The starting design is an 85-residue minibinder that sits along the edge of a β-sheet in its target, a WYL domain-containing protein from Eubacteriales.

Target sequence, possibly one domain of the protein: MHRVMIDVLARFESGRIRPMQVIWHDGRKYGIDKVLDVRRAASKSGGSAIRYTCLIAQRQVPLYFDEWENVWWCDSEES

Starting binder: NSNPSGILIYIKNSPNFVILMVFFEADSGDIDITVEVRDKKTGKRKTEKDYVKKEDHEGLSEEKTFEKSEKKASKIAKKLIKELQ

Structure prediction before any mutation:
């Protein structure tokens, strides 16, 4: 597992951040259909963060946000 | 971007910097832009504000308004990156 840094477009609503779109490093944009769960968690690539379990293209995808560093990432399997 | 529920936040990550862009439509109708760039190695930050006047974006689609605003924010980000180096 390694951390893949991503760009994220979000809304700030009612005191909460709601992620809306992921921009992958190749420039592809992935809309977030729904946020299924939000909790503090450690990602498998390391580091404690807020985990947003998102529905993207009918798949559950955990996105991690570090409030201190203002960065988003996801975990990826190395091949 | 004309998001009716408020503030739009765009976080971009590059190898050496984190770029935070914040956009919201003010009461005047202007799009307020705030850009913060942080150097990942040093932790140093710089922030700059700008705006898109109401008359320059009214009549544009939401997507075009965001494109215009993000273009301005990107120019600011490049400037701030140079100032941090």
């Amino acid at each position: 597992m390694h951390r893949v840094m991503i760009d994220v477009l979000a809304r700030f609503e009612s005191g909460r951040i709601r992620p809306m779109q992921v921009i992958w490093h190749d420039g592809r944009k992935y809309g977030i259909d729904k946020v299924l769960d939000v909790r503090r968690a450690a990602s498998k690539s390391g580091g404690s963060a807020i985990r947003y379990t998102c529905l993207i293209a009918q798949r559950q995808v955990p996105l991690y946000f570090d409030e201190w560093e203002n960065v988003w990432w996801c975990d990826s399997e190395e091949s | 971007n004309s998001n009716p529920s408020g503030i739009l936040i765009y976080i971009k990550n590059s190898p050496n910097f984190v770029i935070l862009m914040v956009f919201f439509e003010a009461d005047s109708g202007d799009i307020d832009i705030t850009v913060e760039v942080r150097d990942k190695k040093t932790g140093k930050r710089k922030t700059e504000k700008d705006y898109v006047k109401k008359e320059d974006h009214e009549g544009l689609s939401e997507e075009k308004t965001f494109e215009k605003s993000e273009k301005k924010a990107s120019k600011i980000a490049k400037k701030l990156i140079k100032e941090l180096q």

The binder's first strand pairs with a target strand, with backbone hydrogen bonds running from binder Ile7, Ile9 and Ile11 to target Phe12, Ala10 and Val8, respectively. Its second and third strands and its helix add side-chain contacts. Every structure and binding outcome here is a computed prediction, and nothing has been measured. Each mutant is built on the best design so far, called the baseline, and compared with it.

## Ser5 to Arg and Val18 to Tyr

Q: Binder Ser5, in a loop, grazes target Arg11, Phe12 and Glu13, while Val18, on the second strand, rests against target Val71. How is predicted binding affected by Ser5 to Arg plus Val18 to Tyr?

A: Very negatively. No reliable bound arrangement emerges. Tyrosine may be too large for the space beside Val71, but either mutation could be responsible.

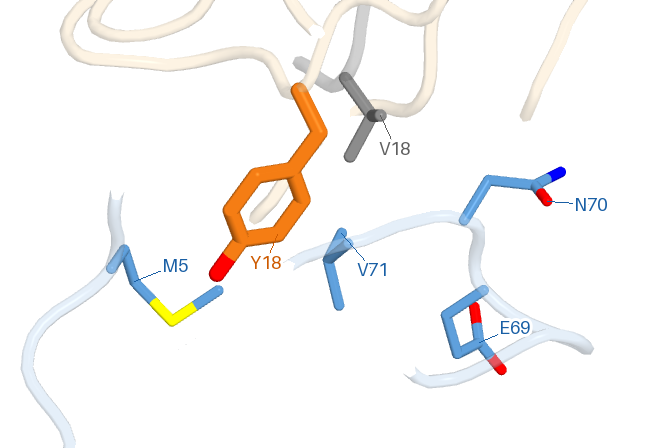
Val18 to Tyr, with the old side chain in gray, the new one in orange, and target Met5, Glu69, Asn70 and Val71 in blue. Only one of the repeated predictions is pictured each time, with dashes for its possible hydrogen bonds; a bond that most other predictions lack is treated as absent in the text.

## Tyr10 to Val and Leu20 to Gln

Q: On the binder's first strand, Tyr10 lies against target Val8, Leu9 and Ile23; on its second, Leu20 brushes target Asn70. Is the binder worse than the baseline after Tyr10 to Val and Leu20 to Gln?

A: No, it is predicted to bind about the same, and neither mutation is kept. Val10 reaches only Leu9, while Gln20 hydrogen-bonds to Asn70. A loss and a gain may cancel, or both may matter little.

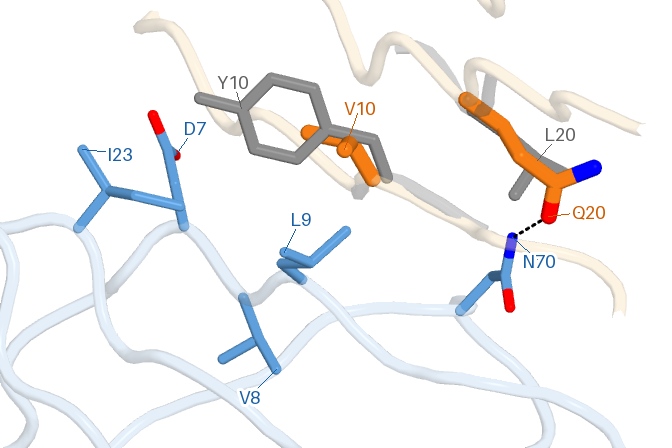
Tyr10 to Val and Leu20 to Gln, with target Asp7, Val8, Leu9, Ile23 and Asn70.

## Ile11 to Arg and Arg38 to Lys

Q: Binder Ile11 nestles against target Phe65, Asn70 and Trp72, and Arg38, on the binder's third strand, forms a salt bridge with target Glu69. How does Ile11 to Arg with Arg38 to Lys rate as a change to predicted binding?

A: Very harmful, most likely. The binder has no dependable placement. Lysine preserves the positive charge, whereas Arg11 brings a new charge to a largely aromatic patch, but this mutant cannot separate their effects.

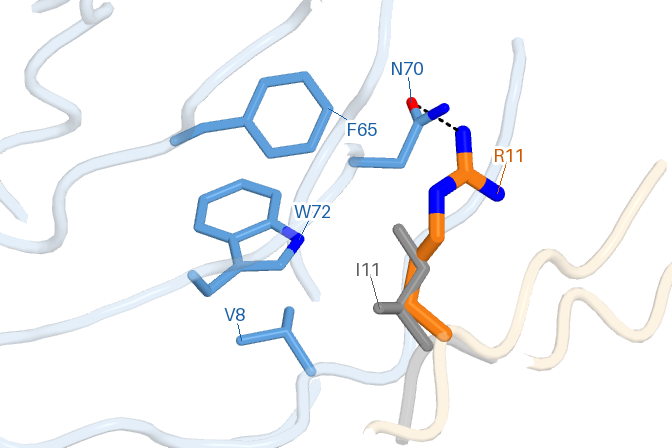
Ile11 to Arg, with target Val8, Phe65, Asn70 and Trp72.

## Arg38 to Asn

Q: Besides its salt bridge, binder Arg38 leans on target Glu69 and hydrogen-bonds to its backbone. Would the Arg38 to Asn mutant be expected to bind more weakly than the baseline, or more strongly?

A: More weakly, most likely. Its position on the target becomes uncertain. Asparagine is short and neutral, so it probably replaces neither arginine's reach nor its attraction to glutamate.

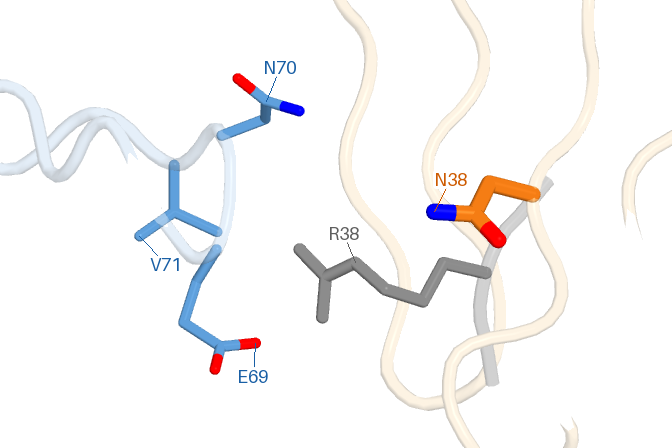
Arg38 to Asn, with target Glu69, Asn70 and Val71.

## Asn13 to Gly

Q: Asn13, at the end of the binder's first strand, touches target Met5, and its backbone hydrogen-bonds to target Asp7. How is predicted binding affected by Asn13 to Gly?

A: Very negatively. No convincing complex forms. Glycine could still make a backbone bond, so the likely cost is the missing side chain or a floppier strand end.

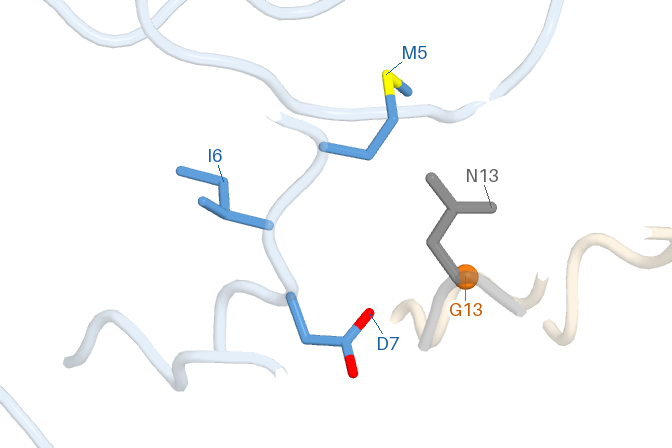
Asn13 to Gly, with target Met5, Ile6 and Asp7.

## Arg38 to Tyr

Q: Binder Arg38 engages both the side chain and the backbone of target Glu69. Is the binder worse than the baseline after Arg38 to Tyr?

A: Yes, it is predicted to bind far worse, without a settled position. Tyrosine offers bulk and a hydrogen-bonding group, but a rigid, neutral ring seems a poor substitute for a flexible, positive side chain.

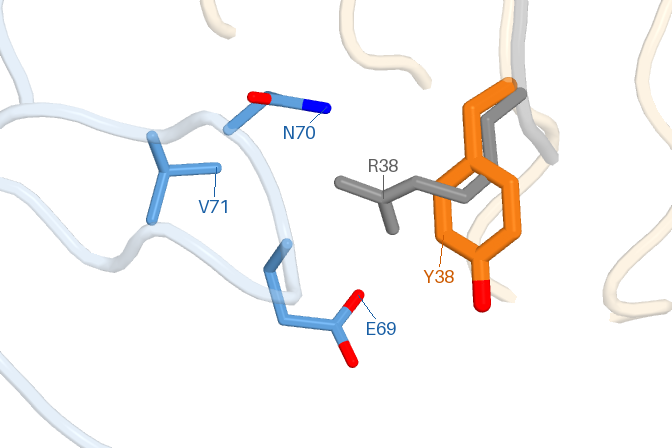
Arg38 to Tyr, with target Glu69, Asn70 and Val71.

## Leu8 to Phe

Q: Leu8, on the binder's first strand, only skims target Leu9, Ala10, Arg11 and Met20. How does Leu8 to Phe rate for predicted binding?

A: Harmful, most likely. The binder can no longer be placed reliably. Light contact need not mean spare room, and the larger ring may disturb the strand pairing on either side.

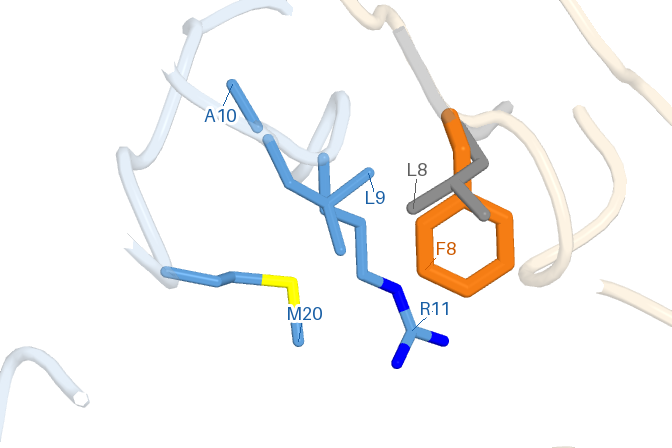
Leu8 to Phe, with target Leu9, Ala10, Arg11 and Met20.

## Tyr10 to Phe

Q: Binder Tyr10 covers target Val8, Leu9 and Ile23. Would the Tyr10 to Phe mutant bind more weakly than the baseline, or more strongly?

A: Much more strongly, according to the prediction, and it becomes the baseline. Phe10 keeps those contacts and also meets target Asp7. Only a hydroxyl is removed, which suggests that this polar group is costly to bury against a mostly hydrophobic patch.

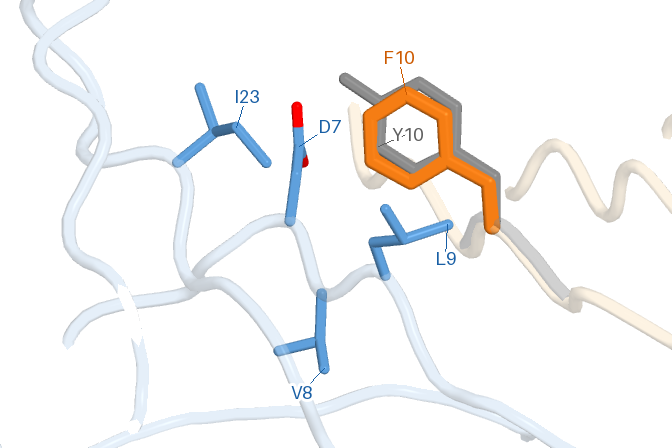
Tyr10 to Phe, with target Asp7, Val8, Leu9 and Ile23.

## Ile11 to Arg

Q: Binder Ile11 pairs its backbone with target Val8 and sets its side chain against target Phe65, Asn70 and Trp72. How is modelled binding affected by Ile11 to Arg, with Arg38 left intact?

A: Very negatively. The complex loses its defined arrangement, so this mutation is damaging by itself. The aromatic patch probably needs a compact hydrophobic partner and cannot accommodate a long, charged one.

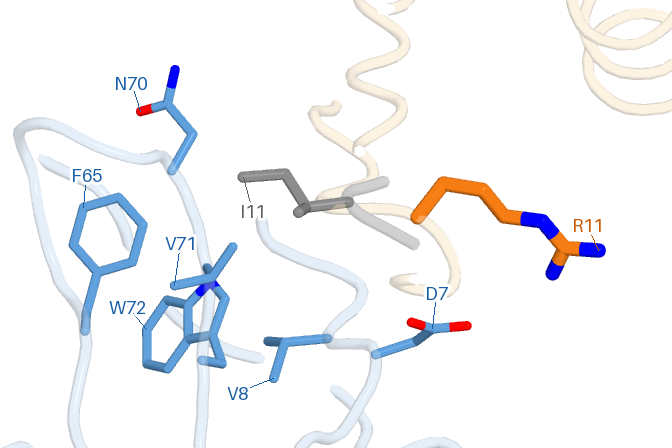
Ile11 to Arg, with target Asp7, Val8, Phe65, Asn70, Val71 and Trp72.

## Asn13 to Gly, with Phe10 present

Q: Binder Asn13 still contacts target Met5 and Asp7. Now that the baseline carries Phe10, does Asn13 to Gly make the binder worse?

A: Yes, predicted binding is far worse, again with no trustworthy placement. The same result in both backgrounds suggests that this strand end needs its side chain or its stiffness, even with better packing nearby.

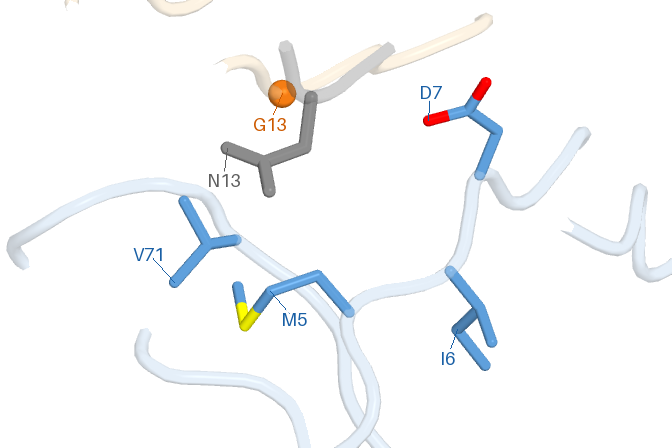
Asn13 to Gly, with target Met5, Ile6, Asp7 and Val71.

## Phe66 to Met

Q: Phe66 reaches from the binder's helix to press on target Leu9. How does Phe66 to Met rate for expected binding?

A: Very harmful, most likely. Met66 makes only glancing contact with Leu9. Both side chains are hydrophobic, so the ring's broad, rigid shape is probably what counts.

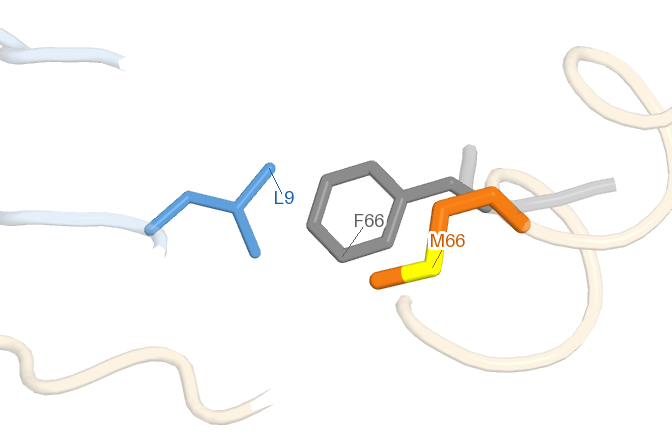
Phe66 to Met, with target Leu9.

## Ser5 to Tyr

Q: Ser5, in the binder's opening loop, just brushes target Arg11. Would the Ser5 to Tyr mutant be predicted to bind more weakly than the baseline, or more strongly?

A: More weakly, most likely. Tyr5 gains a hydrogen bond from its backbone to Arg11, so the contacts do not explain the decline. An added bond does not guarantee a better design.

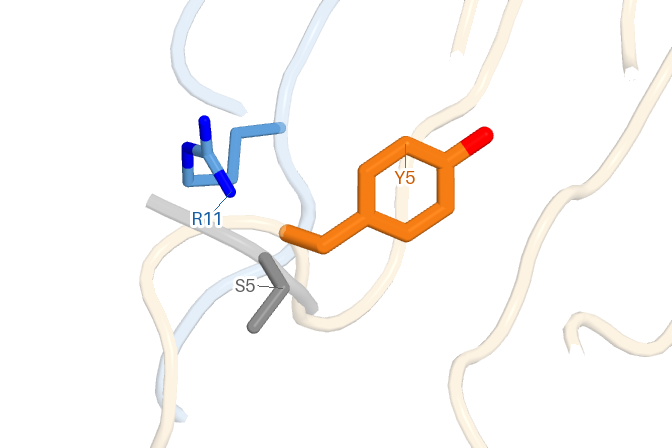
Ser5 to Tyr, with target Arg11.

## Pro15 to Gly

Q: Pro15, in the loop between the binder's first two strands, makes no lasting contact with the target. How is predicted binding affected by Pro15 to Gly?

A: Positively, and the mutation joins Phe10 in the baseline. Gly15 also stays clear of the target, but binder Asn13 trades its contact with target Met5 for new hydrogen bonds to target Asp7 and the backbone of Ile6. A more flexible loop may let Asn13 settle into that position.

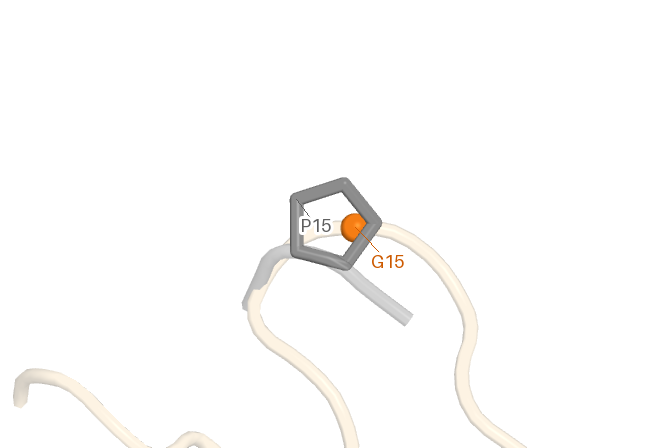
Pro15 to Gly, with no target residue close enough to be drawn.

## Lys12 to Leu

Q: Lys12, on the binder's first strand, lies against target Asp7. Is the binder worse than the baseline after Lys12 to Leu?

A: Yes, it is predicted to bind worse. Leu12 still touches Asp7, but a nonpolar group probably suits that acidic neighbour less than a positive one, even though lysine shows no salt bridge.

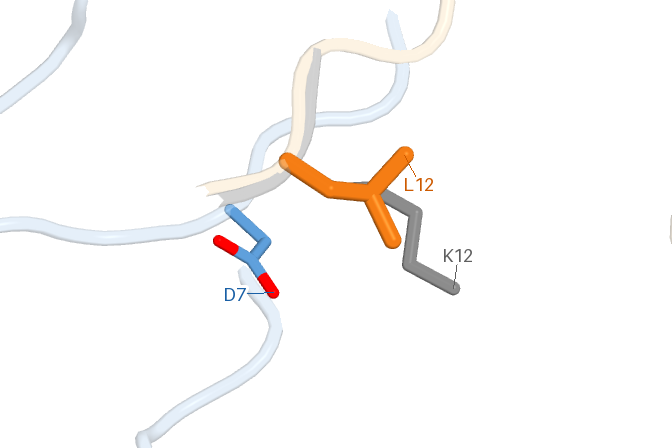
Lys12 to Leu, with target Asp7.

## Lys68 to Val

Q: Lys68 sits on the binder's helix, with no consistent target contact. How does Lys68 to Val rate for computed binding?

A: Neutral, most likely, and the baseline stays. Val68 does not engage the target either, which presumably explains the indifference.

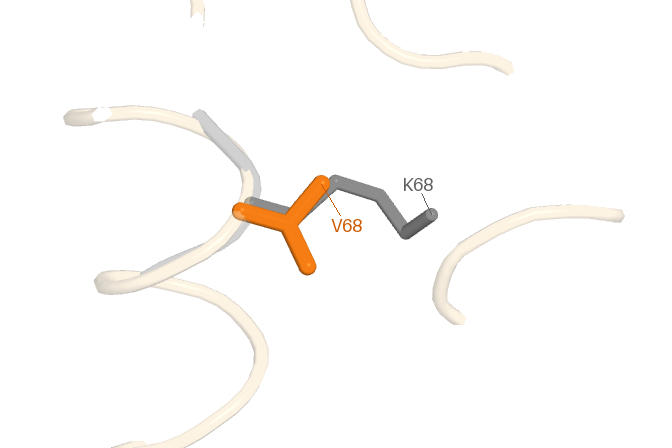
Lys68 to Val, with no target residue near enough to be shown.

## Lys12 to Tyr

Q: Binder Lys12 rests on target Asp7. Would the Lys12 to Tyr mutant bind more weakly than the baseline, or more strongly?

A: Far more weakly, by prediction, and no clear bound position remains. Like leucine, tyrosine removes the positive charge beside Asp7, and its bulk may also crowd the strand.

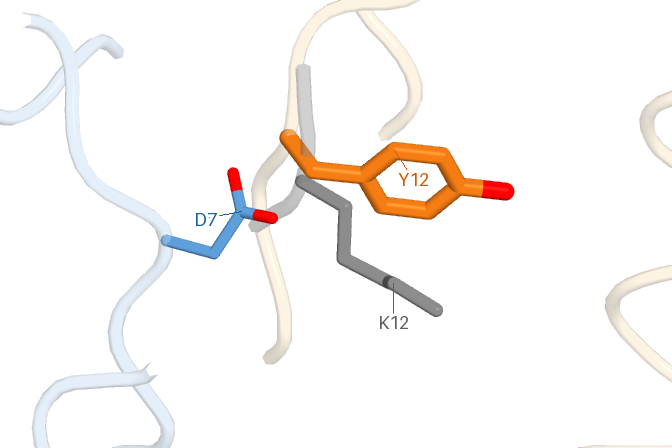
Lys12 to Tyr, with target Asp7.

## Ser5 to Gly and Met21 to Glu

Q: Binder Ser5 grazes target Arg11, while Met21, on the binder's second strand, has no regular target partner. How is predicted binding affected by Ser5 to Gly plus Met21 to Glu?

A: Positively, and both enter the baseline. Gly5 still only grazes Arg11, and Glu21 finds no steady partner. Binder Phe10 picks up target Asp7, a contact that seems to come and go. These contacts explain little, and neither mutation can be credited alone.

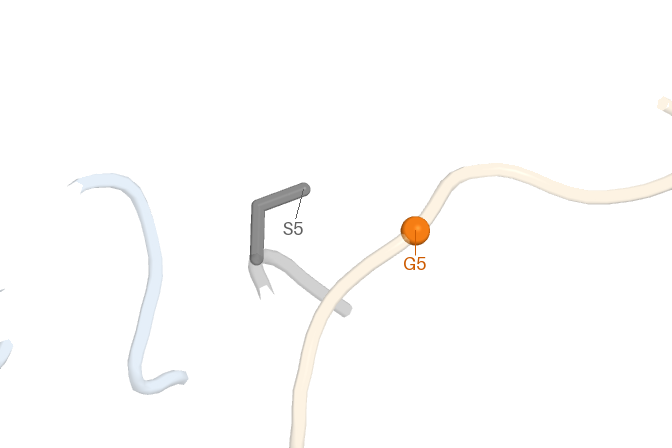
Ser5 to Gly, with the old binder laid onto the new pose and no target residue close enough to be drawn.

## Ile9 to Val

Q: Binder Ile9 pairs its backbone with target Ala10 and, in this baseline, touches target Phe12. Is the binder worse after Ile9 to Val?

A: No, predicted binding is about the same, and Ile9 stays. Val9 preserves both interactions, although binder Ile7 stops packing against Phe12. Valine is also β-branched and suited to strands, which probably makes it an adequate substitute.

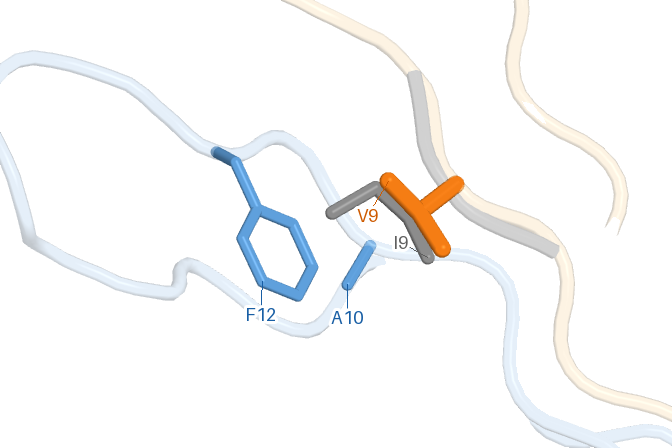
Ile9 to Val, with target Ala10 and Phe12.

## Phe10 to Leu

Q: Binder Phe10 spans target Asp7, Val8, Leu9 and Ile23. Would the Phe10 to Leu mutant bind more weakly than the baseline, or more strongly?

A: Probably neither; the predictions are roughly equal, and Phe10 stays. Leu10 contacts only Leu9, so the ring's wider reach appears dispensable. This supports the idea that phenylalanine's advantage over tyrosine comes from being wholly nonpolar.

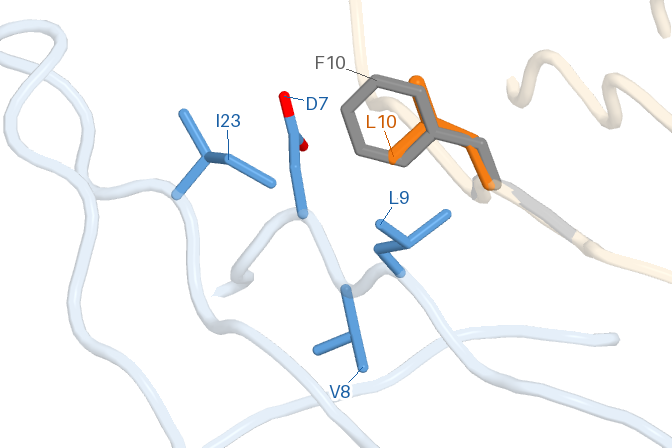
Phe10 to Leu, with target Asp7, Val8, Leu9 and Ile23.

## What this target wants

The best design carries Ser5 to Gly, Tyr10 to Phe, Pro15 to Gly and Met21 to Glu. It is predicted to bind far better than the starting design, with a confidently modelled interface.

Final binder: NSNPGGILIFIKNSGNFVILEVFFEADSGDIDITVEVRDKKTGKRKTEKDYVKKEDHEGLSEEKTFEKSEKKASKIAKKLIKELQ

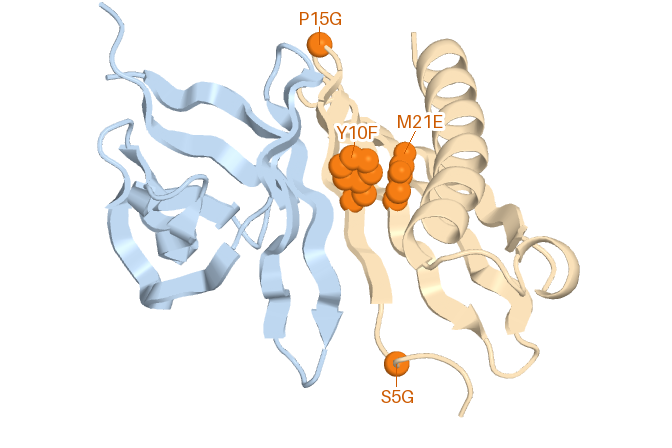
The whole final complex, with the target in pale blue, the binder in pale orange and the side chains that differ from the start as orange spheres.

The predictions favor a binder strand that pairs with target Val8, Ala10 and Phe12 and carries hydrophobic side chains. Binder position 10 does best with phenylalanine or leucine against target Leu9, backed by Phe66 from the helix. Binder Ile11 suits the patch around target Phe65 and Trp72, while position 9 accepts isoleucine or valine.

Around that core, they favor polar partners for the target's acidic residues: binder Arg38 for Glu69, and binder Lys12 and Asn13 for Asp7. Glycine helps at binder loop position 15, apparently by repositioning Asn13, while Gly5 and Glu21 are supported only as a pair.

In the binder, the predictions argue against arginine at 11, glycine at 13, methionine at 66, and neutral replacements for Lys12 or Arg38. They also discourage tyrosine at 10 and added aromatic bulk at 5 or 8, however lightly those last positions touch the target.